An arginine on a strand of the target, a DUF1697 domain-containing protein from Flavobacterium, marked the binding site. The starting design, a 71-residue minibinder with three helices, laid its first helix across this site and placed an aspartate against the arginine.

Target sequence: MPVYLALFRGINVSGHNMIKMDALKKLMEAEGHQNVETYIQSGNVVFETEDTNRDRVGKSLETLMYKEYGYDVVIFMMDINDVRKAIDSNPYTGREPEGQGAKKFFVAFLNGVPTTSGIDQINKYNRSDDAFKVVGNVLYLKLAQSAADSKLTNVFLENKLGLKATTRNWNTTLKVLEMLEARAK

Starting binder sequence: NEKEKELENLVEDFMAQTMDVKNPEKAFKLLLKQLRSSSSSSSSSESDLDKIYKIFSKLMKKERKKKKKKR

Predicted complex (target, then binder):
């Protein structure tokens, strides 16, 4: 059976799209997805399912969110190879987790590859203290302090690139790879 | 410890996706309310929620100080 990671964009944030993660797990199990495991409230779900068509699975989950909650949730579907590639392509850091305190490194997963024109437009906002780099369909952030202090917010990046994005700190990204690796054994 | 790592990751993921909204403090309080209603366990769960709120509050306090000191 295929193993997928689903990243739910923007749930449990902004005061809307509030979903209890244990309820989401039960809902996905009722749809026939197996061994559903969630990690923290930012919407990171690893699961197994029979359908080998990743895009169809992602679309069915978006439809389910609308049917069950009335939410328009964009879902980013990946397998272990996608996550390995995203982690290993990070230009700013290796597989070491960040220590305590404000996180510097974030990964914005995109629903497409930015155009060279789109990259040129956002490069105007690249700074020595808040920096980013695009590799394929992933935008990597290195922030001087915290996400709270940065103009390089999820919606800002989406608007400039004309794409949908979902941003996670580096340690969350490493954790979901760990969850995927545990199933590959 | 691993639970503290989870709380820090949650705060940072929240901040990365929430700072586009008009009232991130209200949004964070709604998240905390949801976390409390999911847990009927002992004071250790309440201690964890206190830690996450303190992390969030410190980050928001820094951001306010920067805005007050604007150039």
């Amino acid at each position: 059976m295929p193993v997928y990671l689903a990243l739910f964009r923007g749930i449990n944030v902004s005061g809307h799209n509030m979903i209890k993660m244990d309820a989401l797990k039960k809902l996905m199990e009722a749809e026939g997805h197996q061994n559903v495991e969630t990690y923290i409230q930012s919407g990171n779900v690893v699961f197994e399912t029979e359908d080998t068509n990743r895009d169809r699975v992602g679309k069915s989950l978006e439809t389910l969110m609308y049917k069950e909650y009335g939410y328009d949730v964009v879902i980013f579907m990946m397998d272990i190879n996608d996550v390995r590639k995203a982690i290993d392509s990070n230009p700013y850091t290796g597989r070491e987790p960040e220590g305590q305190g404000a996180k510097k490194f974030f990964v914005a997963f995109l629903n497409g590859v930015p155009t060279t024109s789109g990259i040129d437009q956002i490069n105007k906002y690249n700074r020595s203290d808040d920096a980013f780099k695009v590799v394929g369909n992933v935008l990597y952030l290195k922030l001087a302090q915290s996400a709270a202090d940065s103009k390089l917010t999820n919606v800002f990046l989406e608007n400039k690139l004309g794409l949908k994005a979902t941003t996670r700190n580096w340690n969350t990204t490493l954790k979901v790879l760990e969850m995927l690796e545990a199933r590959a054994k | 410890n691993e639970k503290e790592k989870e709380l820090e990751n949650l705060v940072e993921d929240f901040m990365a996706q929430t700072m586009d909204v008009k009232n991130p403090e209200k949004a964070f309080k709604l998240l905390l309310k949801q976390l409390r209603s999911s847990s009927s366990s002992s004071s250790s769960s309440e201690s964890d929620l206190d830690k996450i709120y303190k992390i969030f509050s410190k980050l928001m306090k820094k951001e306010r100080k920067k805005k007050k000191k604007k150039r």

All structures and binding effects here were predicted by computer rather than measured. Each trial mutated the best design so far, called the reference, and was compared with it.

## Trial 1: K70R

The binder's K70, in helix 3, had no lasting contact with the target. Predicted binding after K70R was on par with that of the reference, and the mutation was not kept. The arginine lay near the target's R127, a like charge that offered it no favorable pairing.

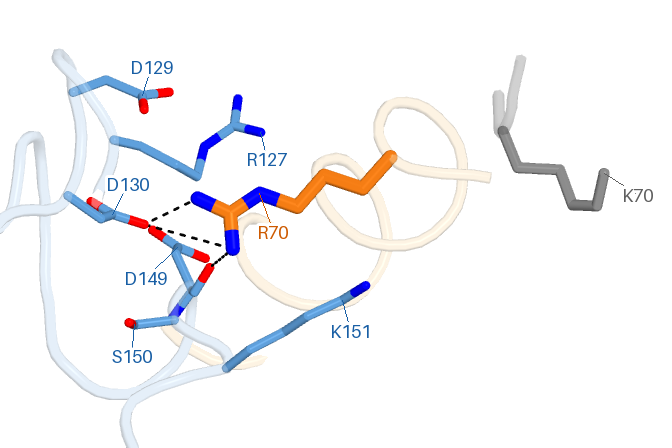
K70R near target R127, D149 and K151, with the old binder laid onto the new pose, the old side chain gray, the new one orange and target residues blue. The close-ups each come from a single predicted structure, whose polar contacts are dashed; the text counts only contacts that most of the models share.

## Trial 2: Q17N

The binder's Q17, in helix 1, hydrogen-bonded to the backbone of target G10 and rested against V13. With Q17N, the complex was predicted to form more readily, and this design became the reference.

Asparagine, one methylene shorter, still touched target V13 but now met T167 and bonded to its backbone. Binder A16 gained a backbone hydrogen bond with target N154, while binder M19 and D20 lost contacts. The shorter amide probably let this end of the helix settle against the target's strand.

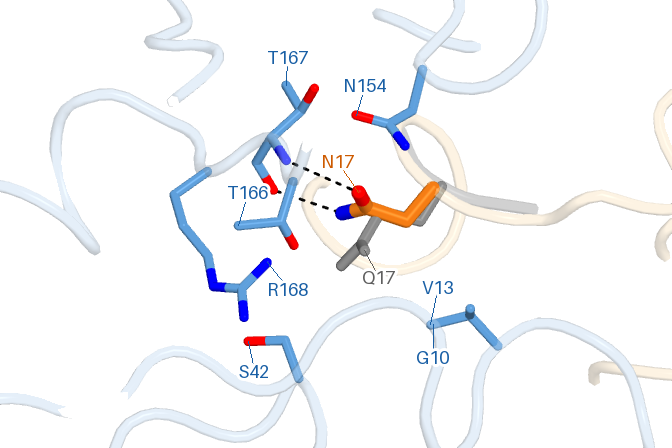
Q17N among target G10, V13, N154 and T167.

## Trial 3: Q34W+S39K

In helix 2, binder Q34 hydrogen-bonded to target N12 and the I19 backbone and lay against M18 and K20. Binder S39 only grazed target D22. The Q34W+S39K mutant showed greatly diminished predicted binding and was dropped.

Tryptophan touched target M18, I19, K20 and Q41 without hydrogen bonding, and binder L31 lost contact with target Q41. The large ring may have displaced helix 2, although the effects of the two mutations could not be separated.

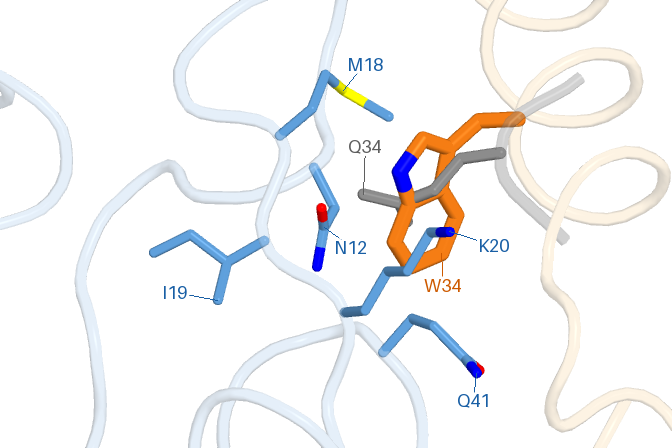
Q34W beside target N12, M18, I19, K20 and Q41.

## Trial 4: K66R

The binder's K66, in helix 3, leaned on target D149. K66R was predicted to make the binder neither tighter nor looser, so the reference stood. Arginine formed a salt bridge with target D149 and reached Q145. Surface salt bridges often earn little because water already solvates both charges well, which may have applied here.

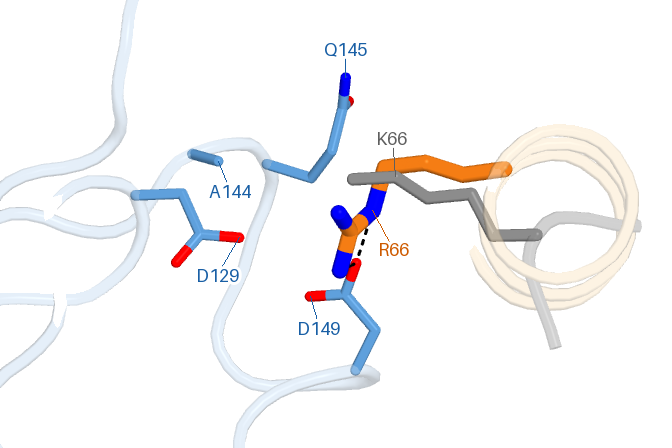
K66R near target Q145 and D149, with the old binder laid onto the new pose.

## Trial 5: E12I+L31I

Binder E12, in helix 1, touched target F106 and N169, while binder L31, in helix 2, touched target N12 and Q41. With E12I+L31I, computed binding came out far weaker than for the reference, and both were discarded.

The binder could not be placed reliably, so there were no new contacts to read. Isoleucine branches close to the backbone and may have fitted poorly at either helical position, or both.

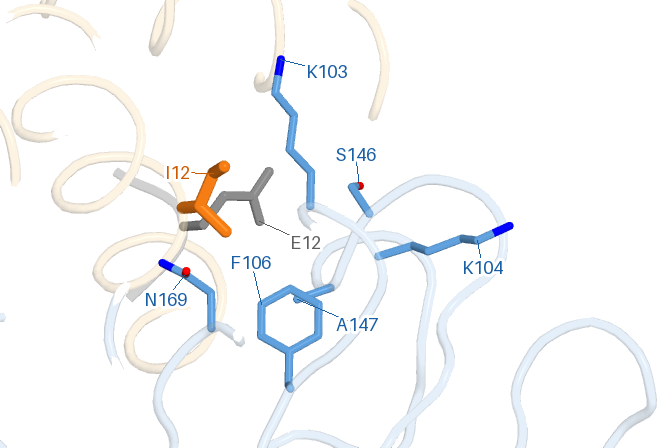
E12I with target K103, F106 and N169.

## Trial 6: T18Y

The binder's T18, in the loop after helix 1, hydrogen-bonded to the backbone of target V13. Predicted binding after T18Y was worse than that of the reference, and threonine stayed.

Tyrosine bonded to the target's G10 backbone and lay against G10 and V13. Binder M19 and D20 gained contacts, while binder N9 stopped packing against target N169. Accommodating so large a ring may have shifted the loop and helix unfavorably.

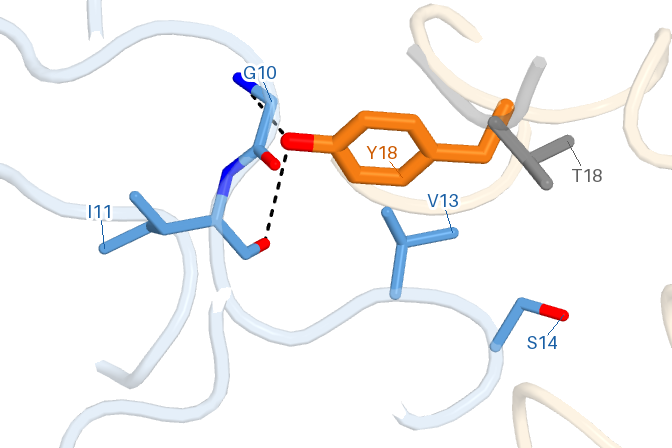
T18Y beside target G10, I11, V13 and S14.

## Trial 7: E6L

The binder's E6, early in helix 1, rested on target Y39 and I40. With E6L, the complex was predicted to form much less readily, and the mutation was rejected. Leucine touched the same residues, so the contacts did not explain the loss. Hydrophobic neighbors were evidently no guarantee that a hydrophobic side chain would suit the position.

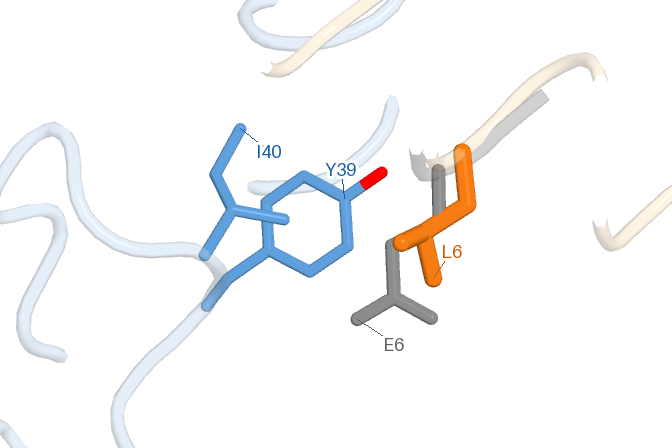
E6L against target Y39 and I40.

## Trial 8: M19E

The binder's loop residue M19 touched target S14 and hydrogen-bonded to it through its own backbone. In the M19E mutant, predicted binding was preserved, and the reference was unchanged. Glutamate only brushed target V13, H16 and V155, while binder T18 came to rest on target V13. The methionine side chain was probably contributing little.

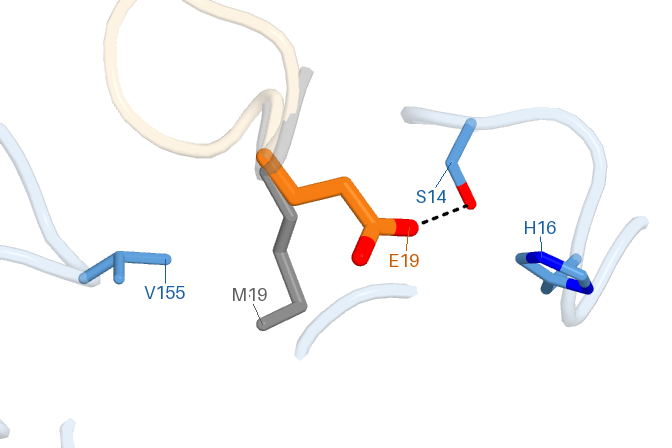
M19E near target S14, H16 and V155.

## Trial 9: E12N

Binder E12 lay against target F106 and N169, and this time it was mutated alone. E12N was predicted to make a looser binder and was not kept. Asparagine retained both partners, so those contacts gave no clear cause. Glutamate's length or negative charge may have mattered, given the target's nearby K103.

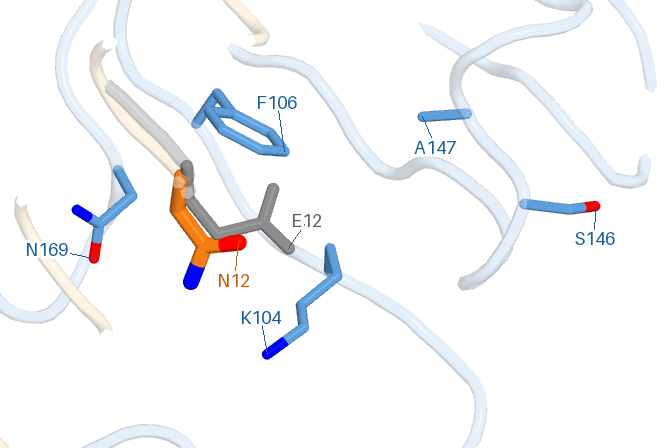
E12N with target K104, F106 and N169.

## Trial 10: Q34N

Binder Q34 bonded to target N12 and the I19 backbone and touched M18 and K20. With Q34N, computed binding came out about equal to the reference, which remained in place.

Asparagine lost those hydrogen bonds, stayed against target M18 and bonded to K20 through its own backbone. The glutamine's bonds thus seemed replaceable, suggesting that the loss in trial 3 came from tryptophan's bulk, from S39K or from both.

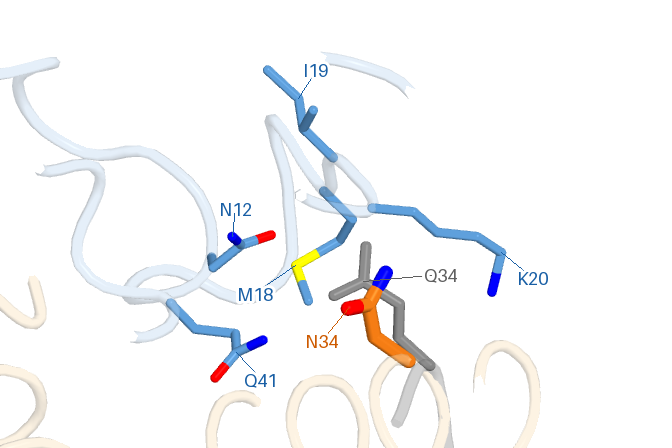
Q34N beside target N12, M18, I19 and K20.

## Trial 11: F14Q

The binder's F14, in helix 1, made a hydrophobic contact with target V13. Predicted binding after F14Q was worse than that of the reference, so phenylalanine stayed.

Glutamine bonded to the backbones of target I11 and N12 and touched S42. Other contacts appeared, but binder L10, L31 and Q34 lost interactions with target I40, Q41 and N12, respectively. The new polar bonds probably could not repay the loss of nonpolar packing.

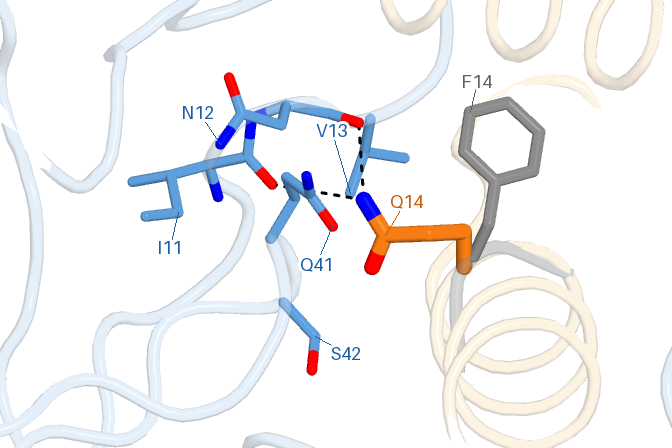
F14Q among target I11, N12, V13 and S42.

## Trial 12: N17D

Binder N17 touched target V13 and T167 and bonded to the T167 backbone. With N17D, the complex was predicted to form far less readily, and asparagine was retained.

Aspartate looked well connected, with hydrogen bonds to target T166 and the G10 and T167 backbones, and a salt bridge to R168. However, the backbone bond from binder A16 to target N154 disappeared. Stripping water from another carboxylate, one turn from binder D13, may have cost more than the new bonds returned.

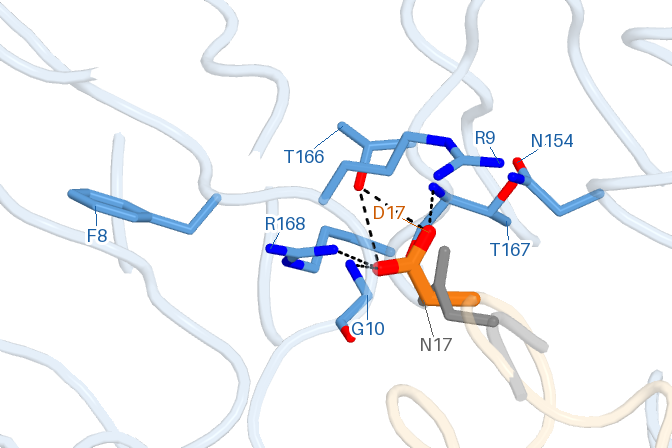
N17D among target G10, T166, T167 and R168.

## Trial 13: E63A+K70R

In helix 3, binder E63 lay against target A148 and D149, while binder K70 had no regular partner. The E63A+K70R mutant showed enhanced predicted binding and became the reference, carrying both mutations forward.

Alanine kept the same neighbors, and the arginine made no lasting contact. Removing a negative charge beside target D149 plausibly relieved repulsion. K70R alone had changed little in the starting design, which pointed toward E63A, though that mutation was never tested by itself.

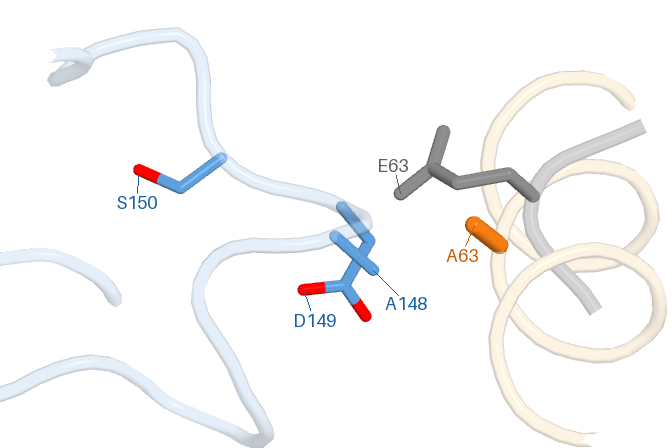
E63A beside target A148, D149 and S150.

## Trial 14: T18V

In this reference, binder T18 only skimmed target V13 and S14. T18V was predicted to make a tighter binder and was adopted as the reference.

Valine made just glancing contact with target V13 and V155. Binder M19 gained a backbone-to-backbone hydrogen bond with target V13, while binder N17 stopped touching that residue. Unlike tyrosine, valine is about the size of threonine, and it may have helped by positioning the loop without crowding it.

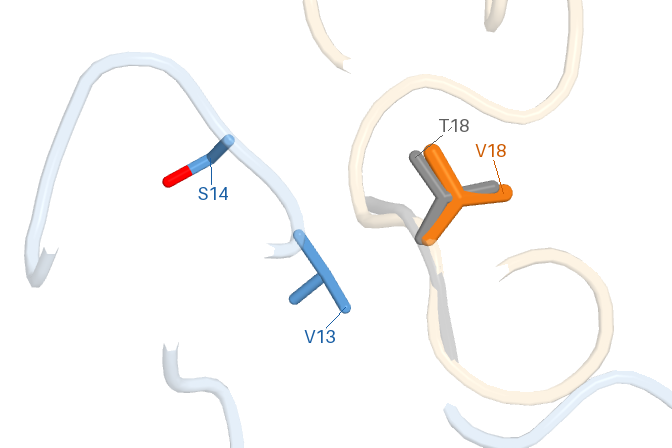
T18V near target V13 and S14.

## Trial 15: N9D

The binder's N9, in helix 1, hydrogen-bonded to target Y39, touched N169 and N171, and bonded to N169 through its own backbone. With N9D, computed binding came out about equal to the reference, and the mutation was not kept.

Aspartate added hydrogen bonds to target N169 and N171, but binder E8 and E12 lost theirs to the backbones of target G101 and K103. The gains and losses may have cancelled.

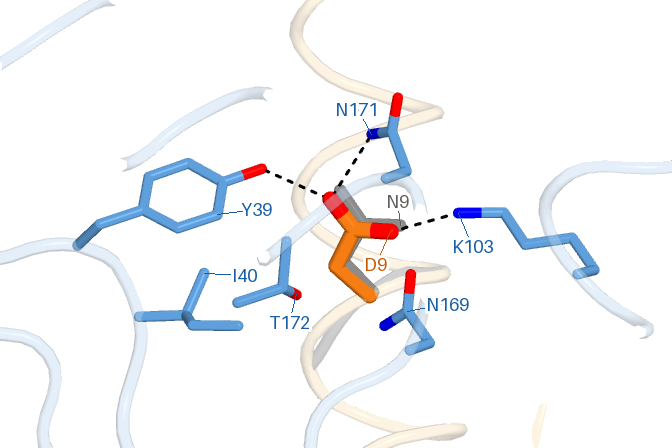
N9D among target Y39, K103, N169 and N171.

## Trial 16: P24A

The binder's P24, early in helix 2, had no persistent contact with the target. Predicted binding after P24A was worse than that of the reference, and proline stayed.

Alanine found no partner either, yet binder M19 lost its contacts with target V13 and S14, and binder V21 left target T153. Proline's rigid ring probably helped hold the preceding loop in its binding shape.

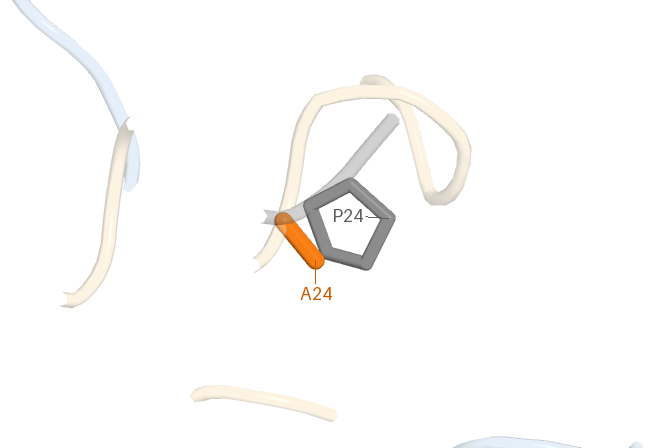
P24A, with no target residue close enough to be drawn.

## Trial 17: L31P

Binder L31, within helix 2, sat against target N12 and Q41. With L31P, the complex was predicted to form far less readily, and the mutation was discarded. No reliable bound arrangement emerged. Proline lacks the backbone amide hydrogen needed in the middle of a helix, so it likely distorted helix 2 as well as removing leucine's packing.

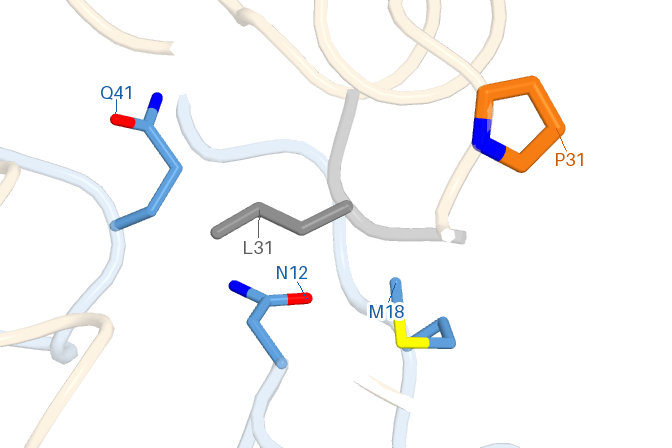
L31P near target N12, M18 and Q41, with the variant laid onto the earlier design's pose.

## What the predictions favored

The best design carried Q17N+T18V+E63A+K70R and was predicted to bind far better than the starting design, with a confidently modelled interface.

Final binder sequence: NEKEKELENLVEDFMANVMDVKNPEKAFKLLLKQLRSSSSSSSSSESDLDKIYKIFSKLMKKARKKKKKRR

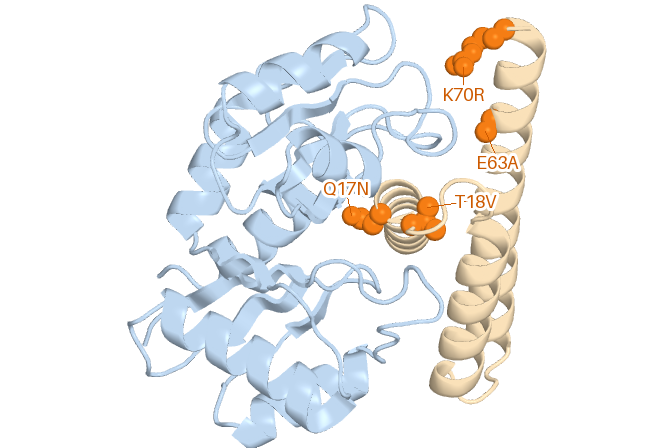
The whole final complex, with the target pale blue, the binder pale orange and the side chains that differ from the start as orange spheres.

Helix 1 carried most of the modelled interface. Binder D13, never mutated, lay against target R168 and hydrogen-bonded to S42, N169 and T172. Along this helix, the predictions favored glutamate at positions 6 and 12, nonpolar phenylalanine at 14, and a short, neutral amide at 17 facing the target's T167 backbone. Binder position 9 accepted asparagine or aspartate.

Elsewhere in the binder, they favored compact valine at 18, proline at 24, apparently to support the loop, and leucine at 31. A small, uncharged residue seemed to suit position 63, beside target D149. The single mutations at binder positions 19, 34, 66 and 70 made little difference.

The predictions argued against leucine at binder position 6, asparagine at 12, glutamine at 14, a negative charge at 17, a large ring at 18 and proline in the middle of helix 2, as well as the pairs Q34W+S39K and E12I+L31I. Extra hydrogen bonds and salt bridges did not reliably improve predicted binding, and the favored side chains appeared to be those whose size and charge suited their surroundings.